# Reshaping a minibinder against ribosomal protein bS6

The target, bS6, is a protein of the bacterial small ribosomal subunit. The site spans several strands, mixing hydrophobic and charged side chains, along with nearby loops and helices.

Target sequence: MNRTYELMFIVRPDMTDEDLDKLISTLQSAVPAAGGTVKSVDKMGKRRLAYTVRRFNDGIYVLLVVEGGGAVIHELERRLRVTEPVIKFLTVRIDEEQKRLAKIKAIRDARRKVSAQPAAPAEEAAAPAAETPATA

Starting 77-residue minibinder: GKMFALAPDGLVEIDVRDDRLTVRPPGKPPQVAEIDPDLRVQNAIYQPHKDYLYVPLFTDDPDDLAGELYRFDLSNQ

Structure prediction before any mutation:
Amino acid sequence: MNRTYELMFIVRPDMTDEDLDKLISTLQSAVPAAGGTVKSVDKMGKRRLAYTVRRFNDGIYVLLVVEGGGAVIHELERRLRVTEPVIKFLTVRIDEEQKRLAKIKAIRDARRKVSAQPAAPAEEAAAPAAETPATA
Amino acid sequence: GKMFALAPDGLVEIDVRDDRLTVRPPGKPPQVAEIDPDLRVQNAIYQPHKDYLYVPLFTDDPDDLAGELYRFDLSNQ
């Protein structure tokens, strides 16, 4: 059974772009070997950690979107656990969240007729966007 | 704890209490997720291509590598 997974991982901030690209390439090769497909790779850049990990106040964030069975995500997680520069990794299962969000959206659309007056966008921000996975 | 992420429509509030993560985009209804209360919000990352907000949560234990990623679609009403 194929599902879409988003895997975010965070590496130490002193990792060179060359070494990071090699790690990403290794993960990208592991996906089809486990029967999956890489949908996208986003290098989201260096960002602050909420606490110091070993001596690092920052981490480099990468988002990898894959499609496949559970074996794909388990293999990626296994590799990340044994990859020394990796500080954290996080997984969400998008397709289950999409089902729940679609149900909520249908209810809201049935009663929505008022457009909120937009606040002027403050630019200066180059923040990434997110889709709502929020279900419990 | 509260934090904010800047999106084109303004500041998005991210509020974490106990087992609840609430995201409040300006001028839109809040979006809520149930979370593990041991997790800490580390960031709120706006991705403009799809108008998504990513909220990574993980423990403060450096030996606990795995965490949870929440994604919010800010284009939803």
């Amino acid at each position: 059974m194929n599902r879409t997974y988003e895997l975010m991982f965070i590496v130490r901030p002193d990792m060179t772009d060359e070494d990071l690209d090699k790690l990403i390439s290794t993960l990208q090769s592991a996906v089809p070997a486990a029967g999956g497909t890489v949908k996208s790779v986003d290098k989201m850049g260096k960002r602050r950690l909420a606490y110091t990990v070993r001596r690092f106040n920052d981490g480099i964030y990468v988002l990898l979107v894959v499609e496949g069975g559970g074996a794909v995500i388990h293999e990626l997680e296994r590799r990340l656990r044994v990859t020394e520069p990796v500080i954290k990794f996080l997984t969400v299962r998008i397709d289950e969240e999409q089902k729940r969000l679609a149900k909520i959206k249908a209810i809201r659309d049935a009663r929505r007729k008022v457009s909120a007056q937009p606040a002027a966008p403050a630019e200066e921000a180059a923040a990434p966007a997110a889709e709502t996975p929020a279900t419990a | 704890g509260k934090m904010f992420a800047l999106a084109p429509d303004g500041l998005v509030e991210i509020d974490v209490r106990d087992d609840r993560l609430t995201v409040r985009p300006p001028g839109k209804p809040p979006q809520v997720a149930e979370i593990d209360p041991d997790l800490r919000v580390q960031n709120a990352i706006y991705q403009p291509h799809k108008d998504y907000l990513y909220v990574p949560l993980f423990t403060d234990d450096p030996d606990d590598l795995a965490g949870e990623l929440y994604r919010f679609d800010l284009s939803n009403q």

However plausible they look, all structures and binding effects here are computed, not measured. Each mutant is made from, and compared with, the best design so far: the incumbent. Replacements come in threes, so their individual effects remain uncertain. Replaced residues are always the binder's, and their contact partners the target's.

## Mutant 1

The binder gets glutamate in place of Val32, glutamine in place of Asn43 and lysine in place of Arg71. Val32 has no lasting contact, Asn43 hydrogen-bonds to Arg48's backbone, and Arg71 touches Ile94 and forms salt bridges with Glu6 and Glu131.

Computed binding goes up, making this the incumbent. The binder shifts, Lys71 keeps only Glu6, and the other new residues find no steady partner. These contacts do not explain the gain.

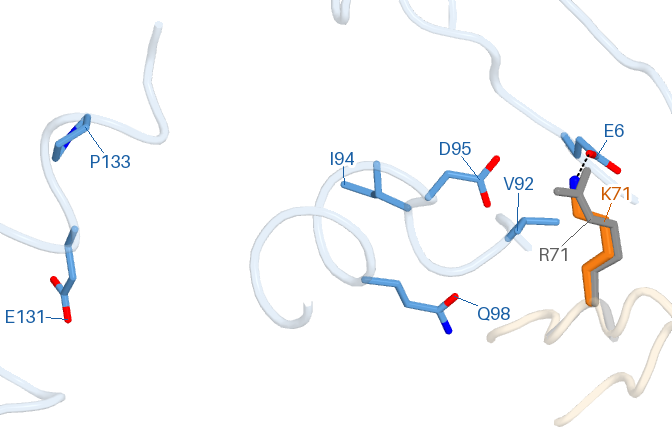
Lysine (orange) in place of Arg71 (gray), with target residues including Glu6 and Glu131 in blue. Dashes in these pictures mark polar contacts in a single prediction; the text follows the consensus of the predictions, so the two can differ.

## Mutant 2

Tyrosine goes in place of Phe58, Asp60 and Gly67. Phe58 lies against Ile10, Tyr51, Lys88 and Leu90, Asp60 touches Tyr51, and Gly67 pairs backbones with Phe89.

Computed binding goes down sharply. No reliable placement emerges, perhaps because the tyrosines crowd the interface.

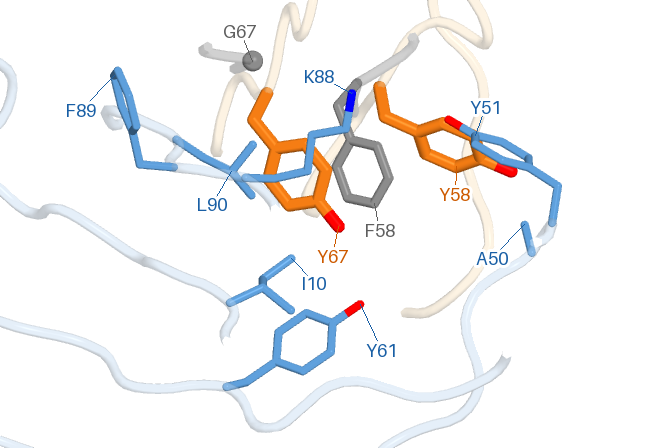
Tyrosines in place of Phe58 and Gly67, overlaid on the incumbent's pose near target Tyr51 and Phe89.

## Mutant 3

Next come threonine in place of Tyr54, asparagine in place of Thr59 and phenylalanine in place of Leu65. Tyr54 hydrogen-bonds to Glu6 and covers Met8, Met44 and Leu63. Thr59's backbone bonds to Tyr51 and Lys88, while Leu65 meets Arg81, Ile87 and Phe89.

Computed binding falls steeply, and the complex becomes uncertain. Threonine may be too short to reach tyrosine's partners.

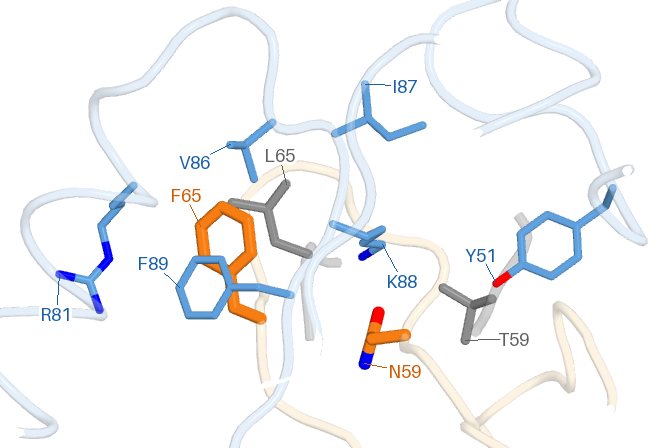
Phenylalanine in place of Leu65 and asparagine in place of Thr59, near target Tyr51 and Phe89.

## Mutant 4

This mutant has isoleucine in place of Gln42, alanine in place of Phe58 and glutamine in place of Asp60. All three originals touch Tyr51, with Gln42 hydrogen-bonding to it and to Ala50's backbone.

Computed binding goes up, and the replacements carry forward. In a shifted pose, Ile42 nestles among Ile10, Leu49, Tyr51 and Lys88, while Ala58 and Gln60 retain Tyr51. Hydrophobic isoleucine plausibly takes over surface that the phenylalanine vacates.

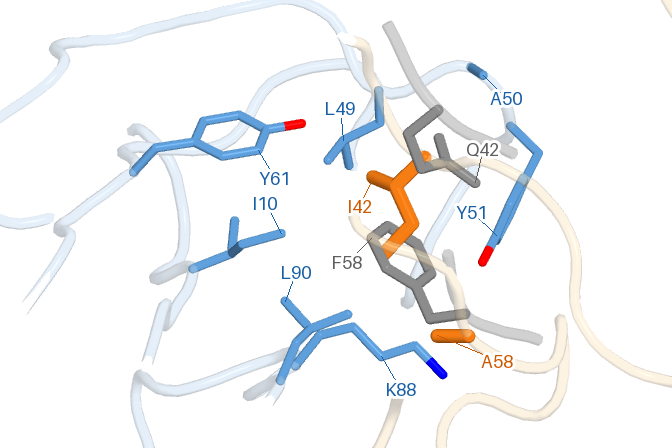
Isoleucine in place of Gln42 and alanine in place of Phe58, near target Ile10 and Tyr51.

## Mutant 5

Here we have methionine in place of Ile42, phenylalanine in place of Ile45 and isoleucine in place of Pro56. Ile42 occupies the Ile10 patch, Ile45 covers Met8, Met44, Arg47 and Tyr61, and Pro56 touches Met8 and Leu90.

A large drop in computed binding follows. The binder moves, Met42 misses Ile10, and Phe45 loses Tyr61, which Ile56 picks up. Shape seems to matter beyond hydrophobicity.

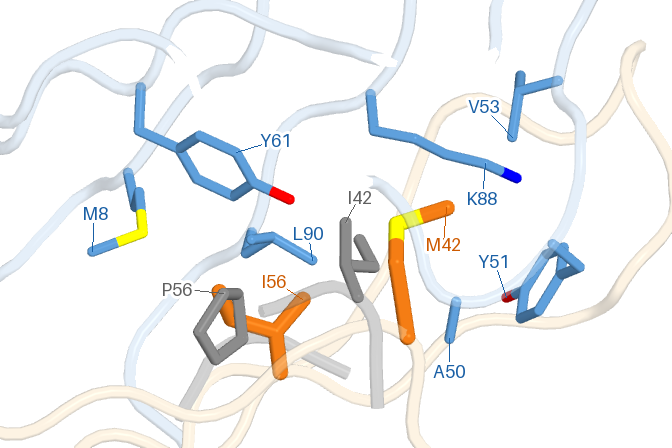
Methionine in place of Ile42 and isoleucine in place of Pro56, near target Met8 and Tyr51.

## Mutant 6

Aspartate goes in place of Glu34, tryptophan in place of Asp64 and glutamate in place of Leu65. Glu34 lacks a steady partner, Asp64's backbone bonds to Lys88, and Leu65 rests on Ile87 and Phe89.

Computed binding goes far down. Trp64 keeps the backbone bond, while Glu65 pairs with Arg54 but leaves Ile87. That salt bridge may not repay the lost hydrophobic packing.

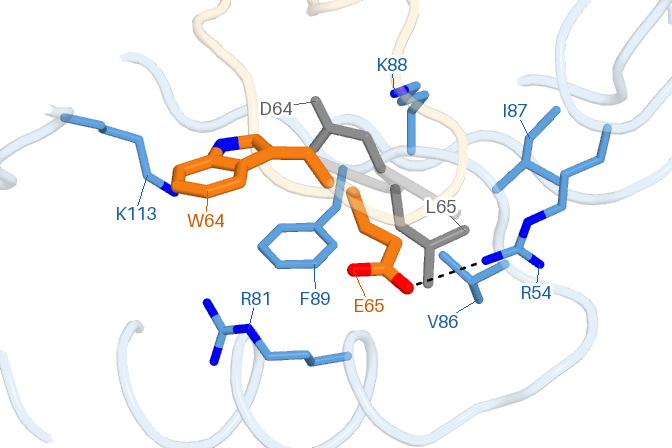
Glutamate in place of Leu65 and tryptophan in place of Asp64, near target Arg54 and Ile87.

## Mutant 7

The replacements are arginine in place of the unpartnered Glu34 and glutamate in place of both Leu57 and Gln60. Leu57 grazes Leu90, and Gln60 touches Tyr51.

Computed binding drops heavily, leaving no trustworthy pose. A charge at position 57 might disturb the binder's own fold.

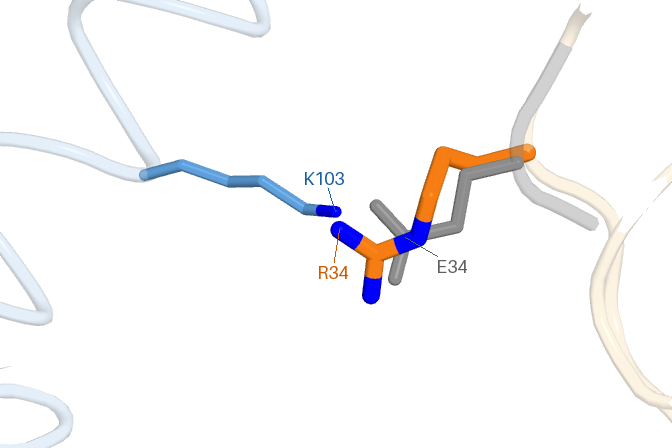
Arginine in place of Glu34, overlaid on the incumbent's pose near target Lys103.

## Mutant 8

Lysine stands in place of Gln31, which has no stable contact, and aspartate in place of Ile42 and Gln60, both against Tyr51.

Down goes computed binding, by a wide margin. Asp60 still touches Tyr51, but Asp42 holds only Ala50. A carboxylate probably suits the hydrophobic Ile10 and Leu49 poorly.

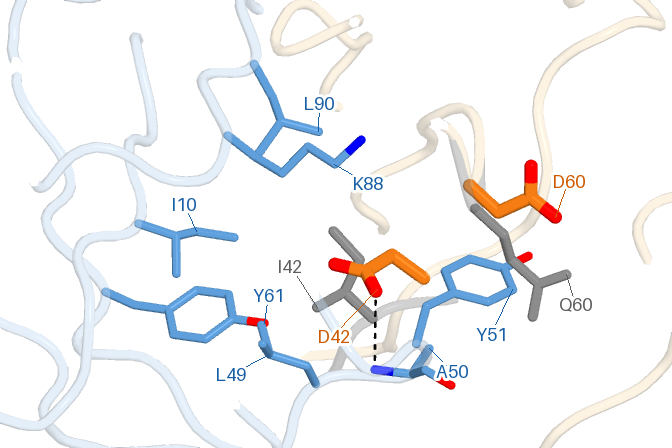
Aspartates in place of Ile42 and Gln60, near target Ile10, Ala50 and Tyr51.

## Mutant 9

This one puts tyrosine in place of Glu34, methionine in place of Ile45 and aspartate in place of Ala58. Glu34 is unengaged, Ile45 covers the Met8 patch, and Ala58 meets Tyr51 and Lys88.

Computed binding ends up much lower. Met45 keeps the same partners and Asp58 gains a salt bridge to Lys88, but binder Ile42 loses Leu49 and Lys88, suggesting disrupted packing nearby.

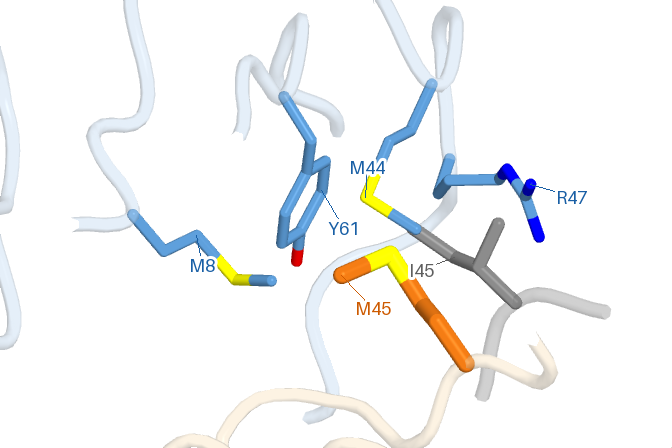
Methionine in place of Ile45, among target Met8, Met44, Arg47 and Tyr61.

## Mutant 10

Aspartate appears in place of Ile42, on the Ile10 patch, with glycine in place of Gln43 and Pro56. Gln43 contacts Arg48 and Tyr61; Pro56 contacts Met8 and Leu90.

The loss in computed binding is large. Asp42 hydrogen-bonds to Tyr51 but misses Ile10 and Leu49, and the glycines hardly reach the target. Lost packing and extra flexibility may both contribute.

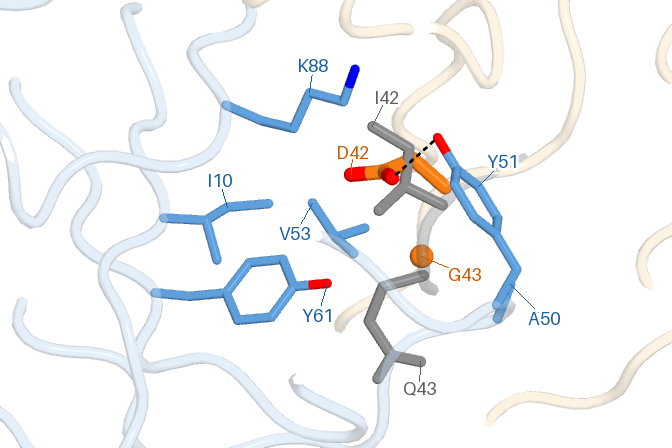
Aspartate in place of Ile42 and glycine in place of Gln43 near target Ala50 and Tyr51, with the old binder overlaid on the new pose.

## Mutant 11

Arginine goes in place of Asp19 and Gln31, neither in steady contact, and aspartate in place of Glu68, which brushes Leu90 and Thr91.

Computed binding rises, giving a new incumbent. Asp68 forms a salt bridge with Lys103 on a target helix, and binder Pro62 reaches Arg54. The bridge may help, though the arginines, without lasting contacts, could act indirectly.

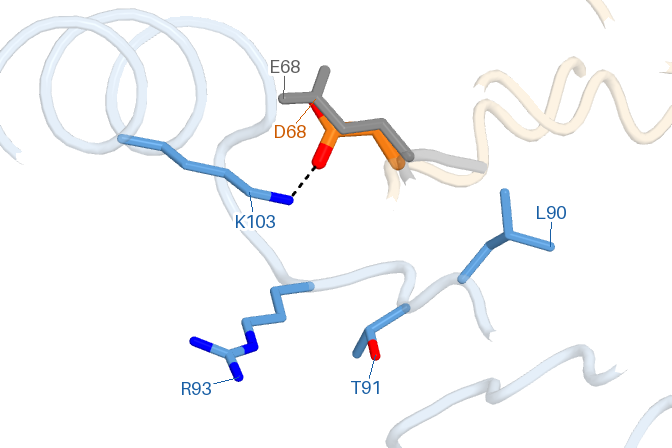
Aspartate in place of Glu68, near target Thr91 and Lys103.

## Mutant 12

Glutamine comes in place of Arg40 and Lys71, with tryptophan in place of Leu69. Arg40 touches Tyr51, Lys71 pairs with Glu6, and Leu69 sits on Met8, Leu90, Thr91 and Val92.

Computed binding plunges, and the binder's position is unresolved. Excess bulk and a lost charge pair are plausible causes.

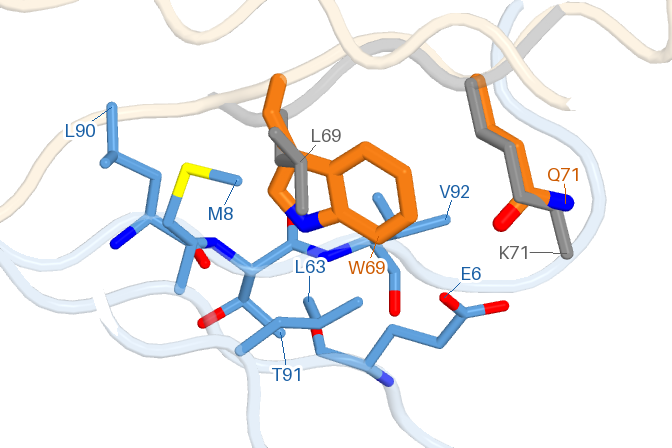
Tryptophan in place of Leu69 and glutamine in place of Lys71, overlaid on the incumbent's pose near target Glu6 and Val92.

## Mutant 13

Now alanine is in place of Leu65, proline in place of Asp68 and glutamate in place of Lys71. Leu65 touches Val86, Ile87 and Phe89, while Asp68 pairs with Lys103 and Lys71 with Glu6.

Computed binding goes down greatly, with no dependable complex. Proline may distort the binder's strand, and Glu71 may repel target Glu6.

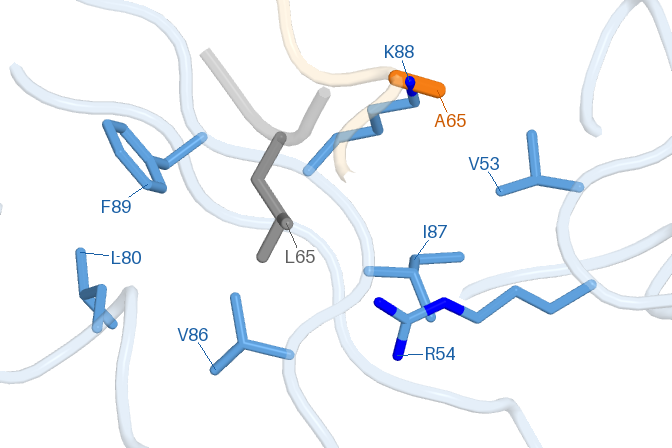
Alanine in place of Leu65, overlaid on the incumbent's pose near target Ile87 and Phe89.

## Mutant 14

The binder takes tyrosine in place of Asp36, valine in place of Ala66 and phenylalanine in place of Leu69. Asp36 skims Ile107, Ala66 touches Phe89, and Leu69 lies across Met8 and Leu90 to Val92.

Computed binding sinks a long way. Phe69 adds Glu6, but the pose shifts, parting binder Asp61 from Lys88 and Pro62 from Arg54. Larger side chains may lever that loop away.

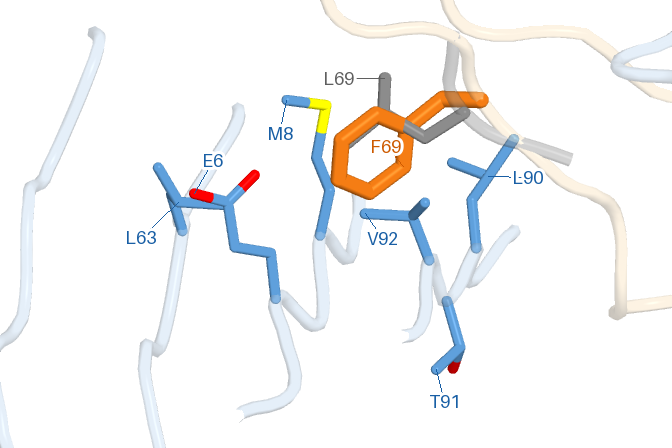
Phenylalanine in place of Leu69 near target Glu6 and Met8, with the old binder overlaid on the new pose.

## Mutant 15

Isoleucine goes in place of Glu34, valine in place of Pro62 and threonine in place of Gly67. Glu34 now forms a salt bridge with Arg100, Pro62 touches Arg54, and Gly67 pairs backbones with Phe89.

The result is far lower computed binding and no convincing pose. Removing the charge or crowding the backbone pairing could be responsible.

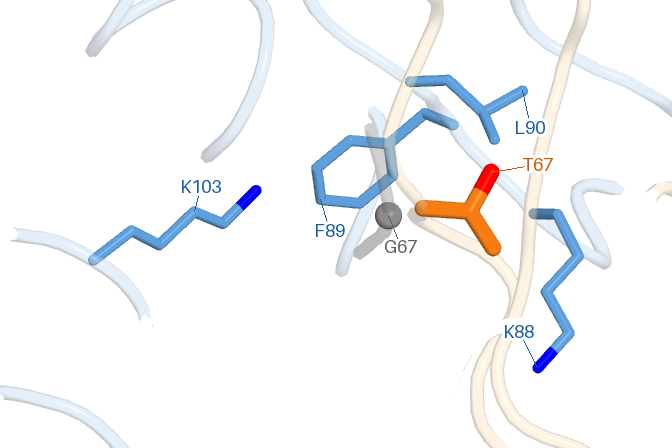
Threonine in place of Gly67, overlaid on the incumbent's pose near target Phe89.

## Mutant 16

This mutant carries aspartate in place of Pro37 and tyrosine in place of Val41 and Gln47. Pro37 has no regular partner, Val41 grazes Ala50 and Tyr51, and Gln47 hydrogen-bonds to target Asp42 and touches Met44.

Computed binding goes down. In a shifted pose, Tyr41 rests on Ala50, and Tyr47 keeps glutamine's partners while adding Leu63. The contacts leave the decline unexplained.

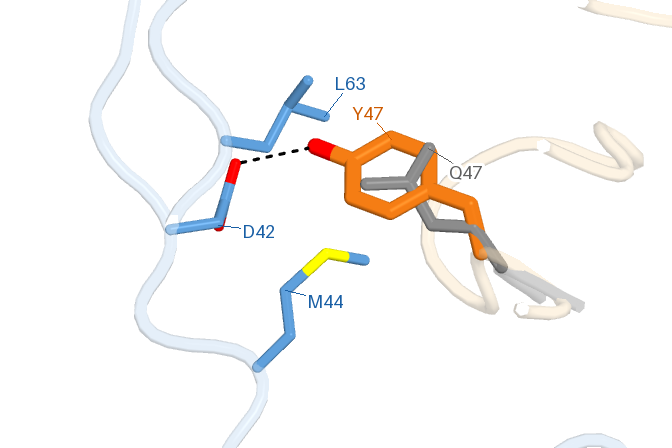
Tyrosine in place of Gln47 near target Asp42, Met44 and Leu63, with the old binder overlaid on the new pose.

## Mutant 17

Isoleucine sits in place of Asp38, leucine in place of Ala58 and aspartate in place of Gln60. Asp38 lacks lasting contacts, Ala58 meets Tyr51 and Lys88, and Gln60 touches Tyr51.

Computed binding falls sharply. Leu58 reaches Leu90, but binder Ile42 loses Ile10 and Asp60 only skims Tyr51. Leucine may compete with Ile42 for room.

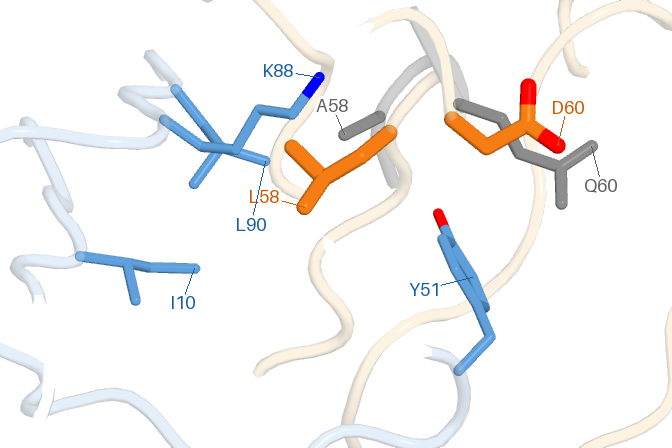
Leucine in place of Ala58 and aspartate in place of Gln60 near target Tyr51 and Leu90, with the old binder overlaid on the new pose.

## What bS6 wants from a binder

Mutant 11, which inherits the replacements of mutants 1 and 4, is the best overall, with computed binding far above the start.

Final sequence: GKMFALAPDGLVEIDVRDRRLTVRPPGKPPREAEIDPDLRVIQAIYQPHKDYLYVPLATQDPDDLAGDLYKFDLSNQ

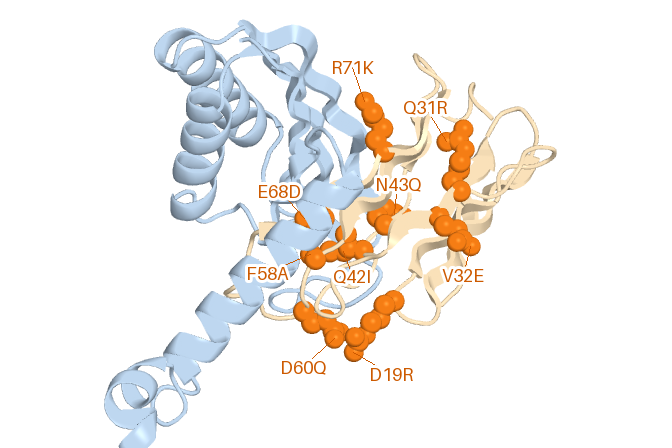
The final complex, with the target pale blue, the binder pale orange and side chains that differ from the start as orange spheres.

The predictions favor a closely fitted hydrophobic center, with binder Ile45, Tyr54, Pro56 and Leu69 around target Met8, and Leu65 against target Ile87 and Phe89. Beside target Tyr51, they favor isoleucine at binder position 42 together with a small alanine at 58. Binder Leu65 and Gly67 add backbone hydrogen bonds to Phe89.

Around this center, the favored design matches charges, pairing binder Lys71, Asp68 and Glu34 with target Glu6, Lys103 and Arg100, respectively.

Although no replacement is tested alone, the predictions argue against negative charge at binder positions 42, 58, 65 and 71, and against extra bulk at 45, 58, 67 and 69. A new contact often accompanies lower computed binding when existing packing is lost.